Designing a minibinder against the DUF2442 domain-containing protein of Algoriphagus

How does a small protein cover a surface that is oily in some places and charged in others? That is the problem posed by this site on the DUF2442 domain-containing protein from Algoriphagus, where a strand and the helices and loops around it present aromatic rings beside acidic and basic groups. Burying nonpolar surface is generally favorable, but a polar group that gives up its water needs a new partner.

The target sequence is: MERVKKIELIREKTIEFEFSDGSKSQIDFDKFLGDSTLTNPLNQSDYFAQVKIYEDGRGIYWPNGLDFCADFLKRSSFDIHISQFQAT

The starting binder, 68 residues long, is: GKVEPGKYYYIIVFSESGNVAVIDEKGNIVAVEQLPEEQRKNLKVFDKRLVKAVLTEDGKIEVEIVDQ

Folding the sequences together gives this model.
């Protein structure tokens, strides 16, 4: 199970992560921004900057309870491929 | 993007707290929600589910898992 060791804000909505295996990746959170209650505050740069790592490194979180688990972050870019879940 | 009541979307679970990204047919994240506890038991990070957008009595749009 991967852990987040370090984070660094590189650009307004981009965070660089260092994981427990020493790997690094950069994630642009623009795709998560919007009007949803959980994500709306992220549109403000000073709120976005309040991101923290959980004490055990299992993920990152913001004050309102929005969080991302380390394994999700580690799989890099949020390329979300949608397949049909419906079957006949 | 906006979630339309009565339409179907996909969710992907991205946190152990039950936070999900609501995803349209093009793969765009159109909302982020936290599922009620009874809907999210047995869900794990990366799980994908079909949901239907519903309008609640207080005027909020929520998602309900269709085939839990």
């Amino acid at each position: 199970m991967e852990r987040v060791k370090k984070i660094e804000l590189i650009r307004e909505k981009t965070i660089e992560f260092e994981f427990s295996d020493g790997s690094k990746s950069q994630i642009d959170f623009d795709k998560f921004l919007g009007d949803s209650t959980l994500t709306n505050p992220l549109n403000q740069s000073d709120y976005f900057a309040q991101v923290k790592i959980y004490e055990d490194g299992r993920g990152i979180y913001w004050p309102n309870g929005l969080d991302f688990c380390a394994d999700f972050l580690k799989r890099s870019s949020f390329d979300i491929h949608i397949s049909q879940f419906q079957a006949t | 993007g906006k979630v339309e009541p009565g339409k179907y979307y996909y969710i992907i679970v991205f946190s152990e707290s039950g936070n999900v990204a609501v995803i349209d047919e093009k793969g765009n994240i159109v909302a982020v929600e936290q599922l009620p506890e009874e809907q999210r038991k047995n869900l794990k990070v990366f799980d994908k589910r079909l949901v239907k957008a519903v309008l609640t009595e207080d005027g909020k749009i929520e998602v309900e898992i269709v085939d839990q």

All structures here are computed, and the effects on binding are predicted from them rather than measured. Each step makes one or more swaps in the reference, meaning the best design so far, and is judged against it.

We begin with S15F. Binder Ser15 sits in a loop, resting against target Asp67 and hydrogen bonding to it. In the prediction, S15F seems to hurt binding badly, and the starting design remains the reference. No reliable bound arrangement emerges. Phenylalanine has no hydroxyl to offer the carboxylate, and its ring is probably too bulky for the space.

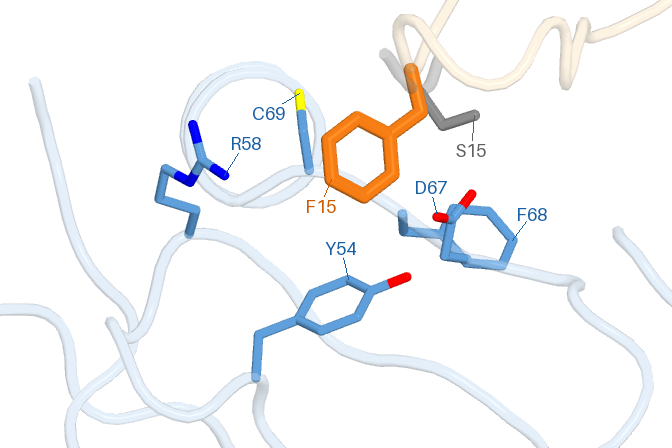
S15F near target Asp67, Phe68 and Cys69, with the old side chain gray, the new one orange and target residues blue. The close-ups each come from a single predicted structure, whose polar contacts are dashed; the text counts only contacts that most of the models share.

F46N changes the binder's fourth strand, where Phe46 lies against target Asp71, Phe72 and Arg75. Carrying F46N, the binder is predicted to hold the target more strongly, and it becomes the reference. Asn46 still touches Phe72 and Arg75 and adds a hydrogen bond to the backbone of Asp71, while binder Val32 loses contact with target Leu38. The amide likely suits this partly polar spot because it can pair with a backbone group as the ring cannot.

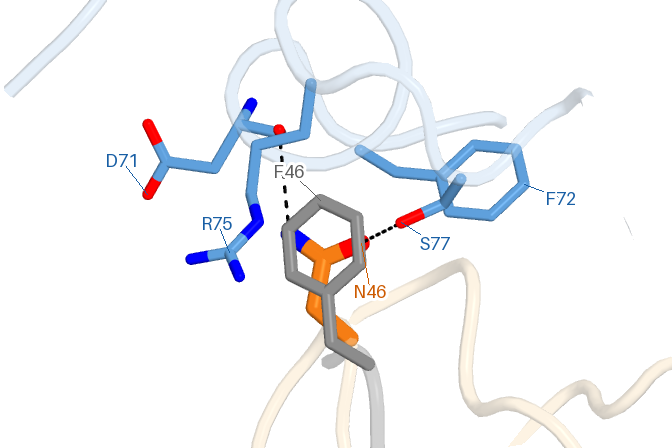
F46N beside target Asp71, Phe72 and Arg75.

The next step is N28F/V45W/K48D. In the binder's loops, Asn28 has no lasting partner and Val45 touches target Cys69 and Phe72; Lys48, on the fourth strand, meets target Phe85. I'd call this combination a heavy loser for predicted binding, and it is dropped. The binder cannot be placed with confidence. Tryptophan may overfill the valine's space, but the three effects cannot be separated.

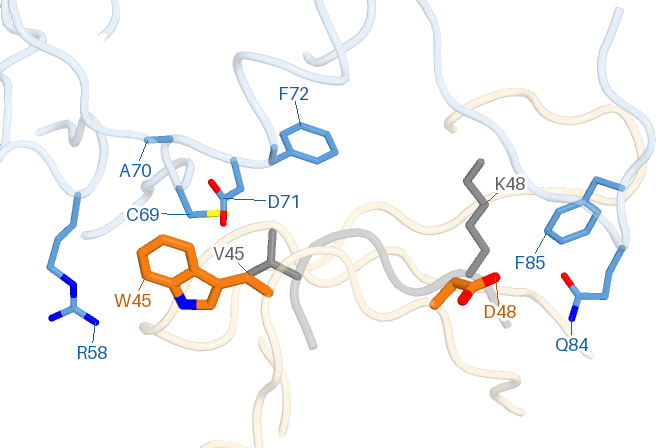
V45W and K48D with target Cys69, Phe72 and Phe85.

K2L/I23V/V32T alters loop residue Lys2, which has no steady contact; second-strand Ile23, which touches target Ile80; and third-strand Val32, which touches target Thr39 and hydrogen bonds through its backbone to target Ser36. The swaps seem to hurt modelled binding and are not kept. Leu2 stays free, Val23 moves to target Ile82, and binder Gln34 picks up target Leu38. Thr32 keeps Thr39 but loses the Ser36 bond, one plausible source of the cost.

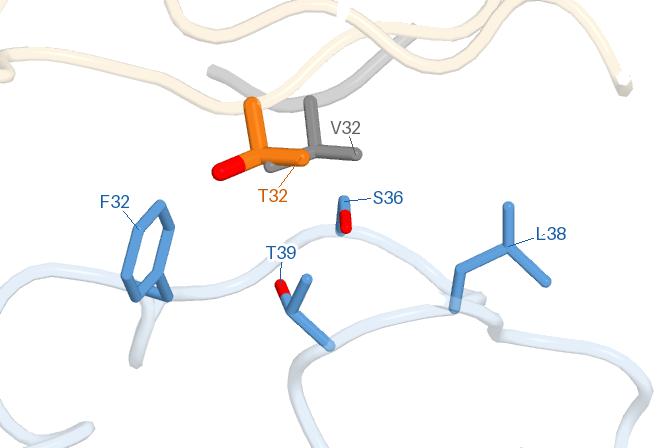
V32T among target Phe32, Ser36, Leu38 and Thr39.

Y10F removes the hydroxyl from Tyr10, on the binder's first strand against target Ile82 and Phe85. With Y10F, the computed interaction roughly matches that of the reference, which stays. Phe10 makes no persistent contact, suggesting that this packing contributes little here.

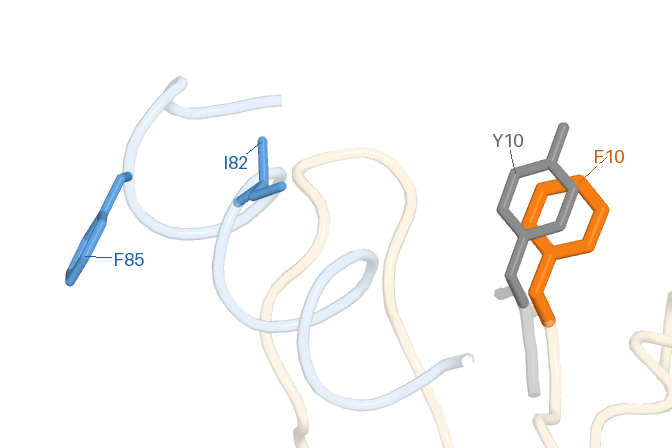
Y10F near target Ile82 and Phe85.

F14V shrinks a binder loop residue that touches target Phe32, Leu66, Asp67, Phe68 and Phe72 and shares a backbone-to-backbone hydrogen bond with target Cys69. I'd call F14V neutral for predicted binding, so Phe14 remains. Val14 keeps Phe68, Phe72 and the backbone bond. The binder shifts, its Asn19 gaining hydrogen bonds to target Asp67 and the Gly65 backbone, and its Val32 reaching target Leu66. These gains may offset the missing ring.

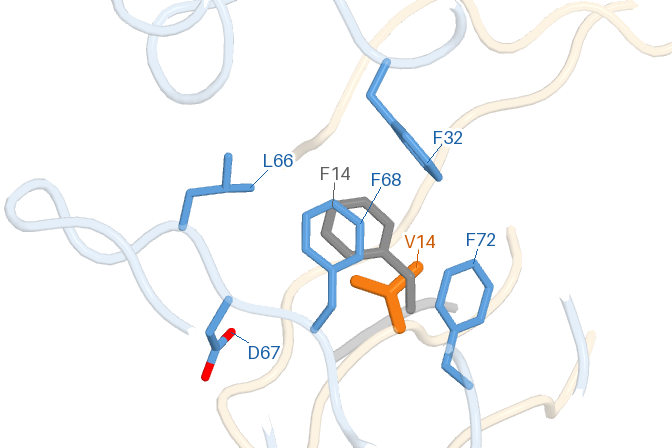
F14V with target Phe32, Leu66, Phe68 and Phe72.

Now take I12L/V13Y/S15D. On the binder's first strand, Ile12 rests on target Phe72 and Val13 only grazes it; Ser15 bonds to target Asp67. These swaps seem to hurt predicted binding severely and are discarded. There is no trustworthy complex to inspect. Repulsion between the new Asp15 and target Asp67 is a reasonable suspect, although either strand swap could contribute.

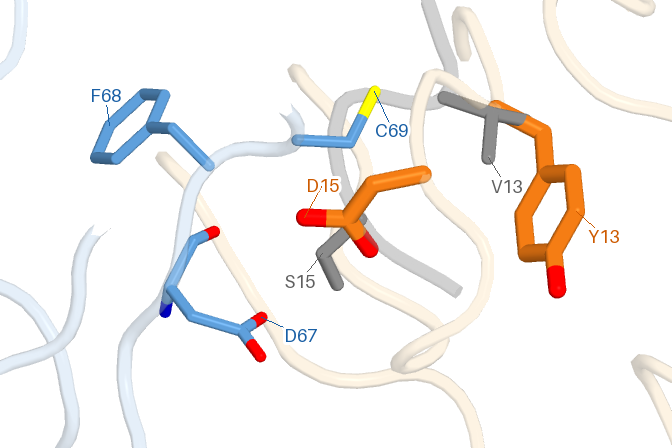
S15D and V13Y beside target Asp67, Phe68 and Cys69.

S17R replaces the other binder loop serine that hydrogen bonds to target Asp67. Carrying S17R, the binder forms a stronger modelled interaction and becomes the reference. Arg17 lies against Asp67, binder Glu16 gains a salt bridge to target Arg58, binder Asn19 bonds to Asp67, and binder Val32 regains target Leu38. A positive side chain beside a carboxylate makes chemical sense, though some of the benefit may come through those other contacts.

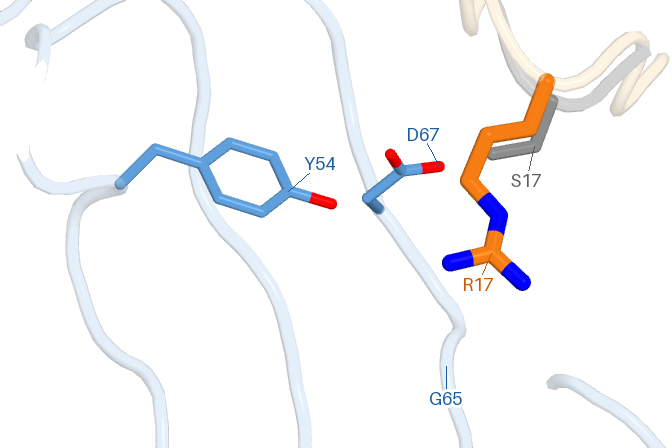
S17R near target Tyr54, Gly65 and Asp67.

E16R reverses the charge next door, where binder Glu16 pairs with target Arg58 and touches target Cys69. I'd call E16R a loser for computed binding, and Glu16 stays. Arg16 finds a salt bridge to target Asp56, while binder Asn19 loses its bond to target Asp67 and touches target Leu38. The new ion pair apparently does not repay the losses, perhaps because it also brings positive charge near Arg58.

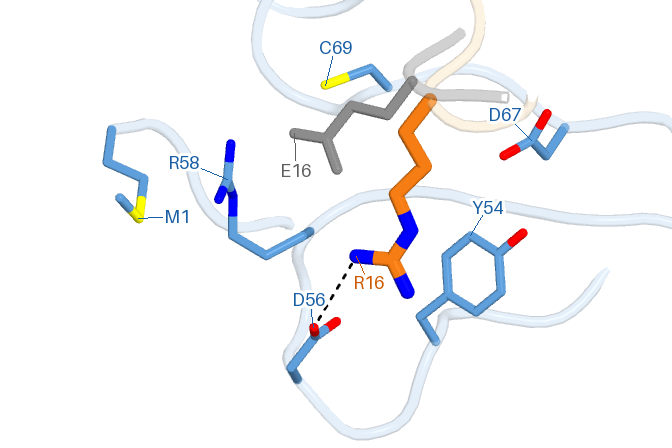
E16R with target Asp56, Arg58, Asp67 and Cys69.

F14L/Q34K/K48I spans the interface. Binder Phe14 occupies the patch around target Phe68, third-strand Gln34 brushes target Leu38, and Lys48 touches target Gln84 and Phe85 while bonding to the Gln84 backbone. The set seems to help predicted binding, and all three swaps enter the reference. Leu14 keeps target Phe68, Phe72 and the Cys69 backbone bond, Lys34 still only brushes Leu38, and Ile48 keeps just Phe85. Binder Asn19 gains a bond to the target's Gly65 backbone and binder Ile23 reaches target Ile82, while Val32 leaves Leu38. A smaller residue at 14 may let the loop settle, since Val14 also brought the Gly65 bond, but no single swap can claim the gain.

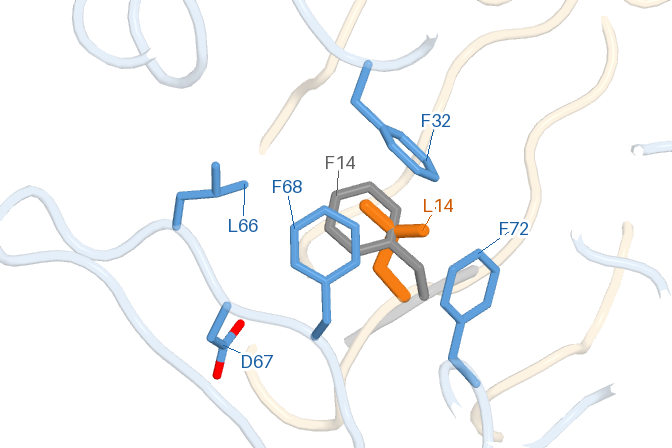
F14L among target Phe32, Leu66, Phe68 and Phe72.

In Y10F/E25K/I61V, only binder Tyr10 starts with regular partners, target Ile82 and Phe85; loop residue Glu25 and fifth-strand Ile61 have none. The resulting interaction is predicted to be about as strong as that of the reference, which is retained. Phe10 keeps Phe85, Lys25 skims target Phe85 and Gln86, and Val61 stays free. Binder Ile23 trades Ile82 for Phe85, so these nonpolar contacts appear able to rearrange at little cost.

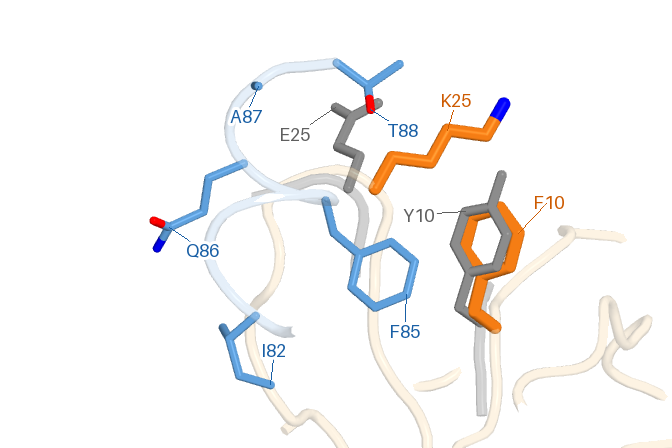
Y10F and E25K near target Ile82, Phe85 and Gln86.

Y10F now comes alone, with binder Tyr10 again starting against target Ile82 and Phe85. I'd call it neutral for modelled binding, and it is not adopted. Phe10 holds Phe85, but both it and binder Ile23 lose Ile82. The hydroxyl looks dispensable in this background too.

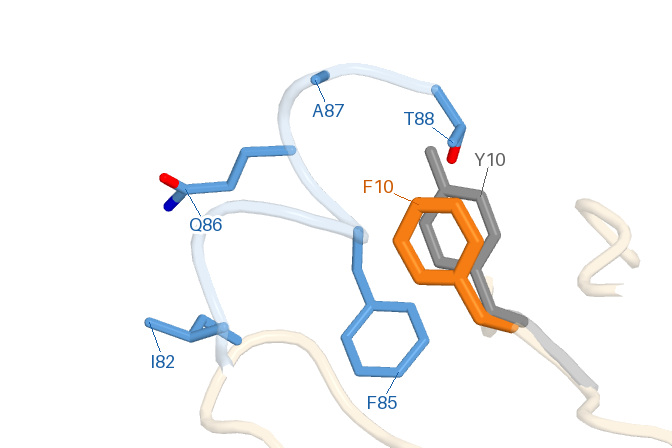
Y10F beside target Ile82, Phe85 and Gln86.

K44R changes a binder loop lysine with no sustained target contact. The swap seems not to matter for predicted binding and is left behind. Arg44 finds no partner either, and the charge is unchanged.

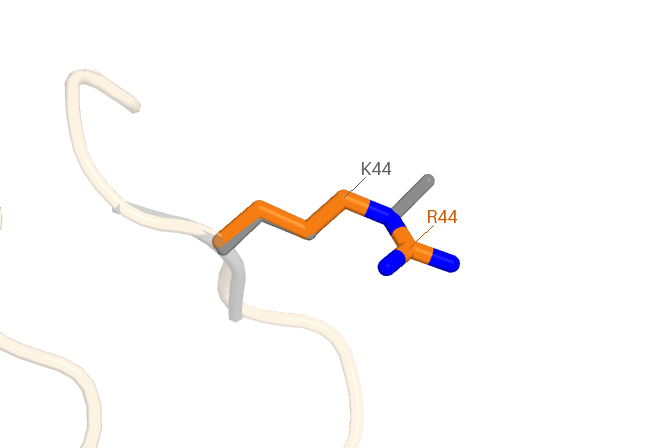
K44R, with no target residue close enough to draw.

Y10A/V45A/N46L changes three contacting residues. Binder Tyr10 touches target Ile82 and Phe85; Val45 touches target Cys69, Asp71 and Phe72; and Asn46 bonds to the Asp71 backbone while touching target Phe72 and Arg75. Carrying these swaps, the binder forms a far weaker computed interaction, and the reference stands. Ala10 loses its contacts, Ala45 scarcely reaches its neighbors, and Leu46 packs without the hydrogen bond. Lost packing and the lost bond probably add up, in unknown proportions.

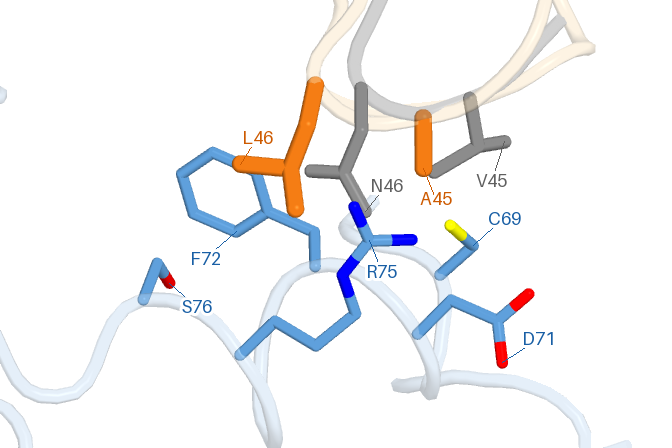
N46L and V45A with target Cys69, Asp71, Phe72 and Arg75.

I61V trims binder Ile61, which does not engage the target. I'd call I61V neutral in the binding prediction, so the reference is unchanged. Val61 also makes no steady contact, which likely explains the indifference.

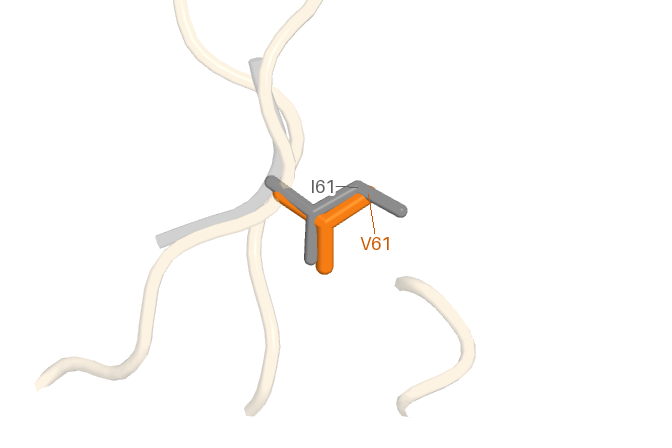
I61V, with no target residue near enough to show.

N46A removes the binder amide that bonds to the backbone of target Asp71 and lies against target Phe72 and Arg75. It seems to hurt predicted binding, and Asn46 is kept. Ala46 touches only Arg75; binder Glu16 also loses its bridge to target Arg58, although Val32 gains target Leu38. Both a larger and a smaller nonpolar residue have now fared worse than asparagine here, which points to the hydrogen bond as its advantage.

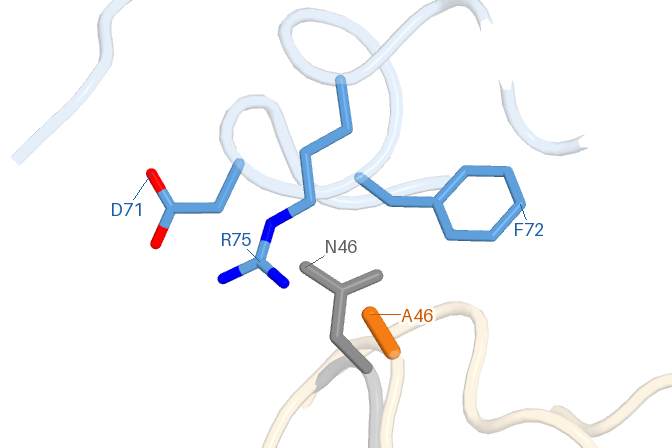
N46A beside target Asp71, Phe72 and Arg75.

E4I replaces a binder loop glutamate that has no regular target partner. With E4I, the expected interaction is about equal to that of the reference, and the swap is not carried forward. Ile4 is just as detached, so its nonpolar surface presumably has nothing on the target to cover.

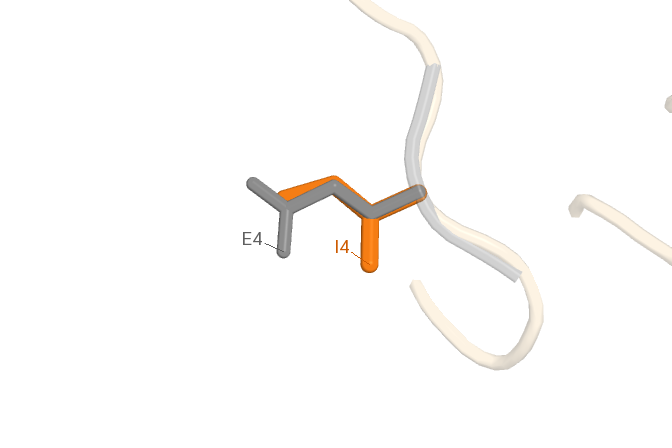
E4I, with no target residue within drawing distance.

Consider D24S/V32L/N46D. Binder Asp24, on the second strand, grazes target Ile82; Val32 touches target Thr39 and bonds to Ser36; Asn46 holds the target's Asp71 backbone, Phe72 and Arg75. I'd call the set a heavy loser for predicted binding, and it is rejected. Ser24 has no steady contact. Leu32 keeps the valine's partners and adds target Phe32, Leu38 and Leu66, while Asp46 forms a salt bridge with Arg75 but gives up Asp71 and Phe72. Binder Ile12 moves from target Phe72 to Phe78, Asn19 meets target Leu66, Tyr10 loses target Ile82, and Glu16 loses target Arg58. Aspartate's side chain cannot donate a hydrogen bond as asparagine's does, which may explain part of the decline. New contacts alone do not guarantee a better design.

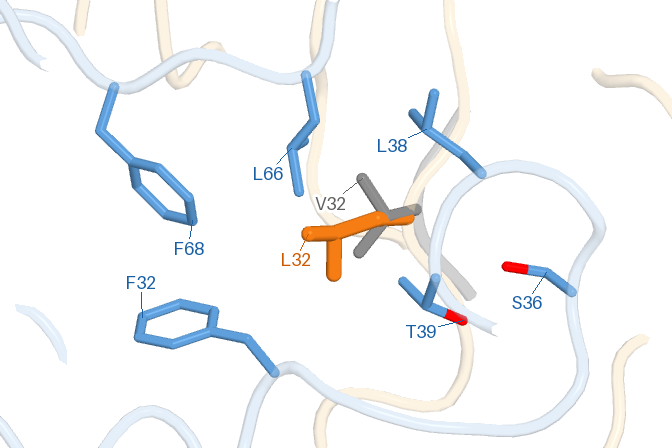
V32L among target Phe32, Leu38, Thr39 and Leu66.

The best design therefore carries F14L/S17R/Q34K/F46N/K48I. It is predicted to bind far better than the start, with a confidently modelled interface.

Its sequence is: GKVEPGKYYYIIVLSERGNVAVIDEKGNIVAVEKLPEEQRKNLKVNDIRLVKAVLTEDGKIEVEIVDQ

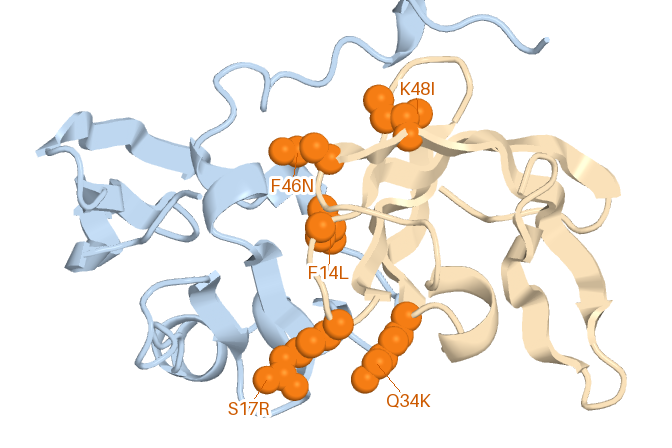
The whole final complex, with the target pale blue, the binder pale orange and side chains that differ from the start as orange spheres.

What does this target want? The predictions favor a polar binder loop organized around target Asp67. In the final model, a small hydrogen bond donor, Ser15, bonds to that carboxylate; Arg17 forms a salt bridge with it and a hydrogen bond to target Tyr54; and Asn19 bonds to both Asp67 and the target's Gly65 backbone. An acidic Glu16 answers target Arg58. At binder position 46, they favor a neutral amide that reaches the backbone of target Asp71.

Nonpolar side chains supply the packing. Binder Ile12, Leu14 and Val45 gather around target Phe72, and position 14 need not be aromatic. Binder Tyr10, Ile23 and Ile48 cover the patch formed by target Ile80, Ile82 and Phe85, where phenylalanine serves about equally at 10. Backbone hydrogen bonds tie binder Leu14 to target Cys69 and binder Val32 to target Ser36.

The predictions argue against a bulky ring at binder position 15, arginine at 16, and phenylalanine or alanine at 46. They also caution against aspartate at 15, tryptophan or alanine at 45, and leucine or aspartate at 46, though those appear only alongside other swaps. The swaps tried away from the interface, at 4, 44 and 61, leave predicted binding about where it was.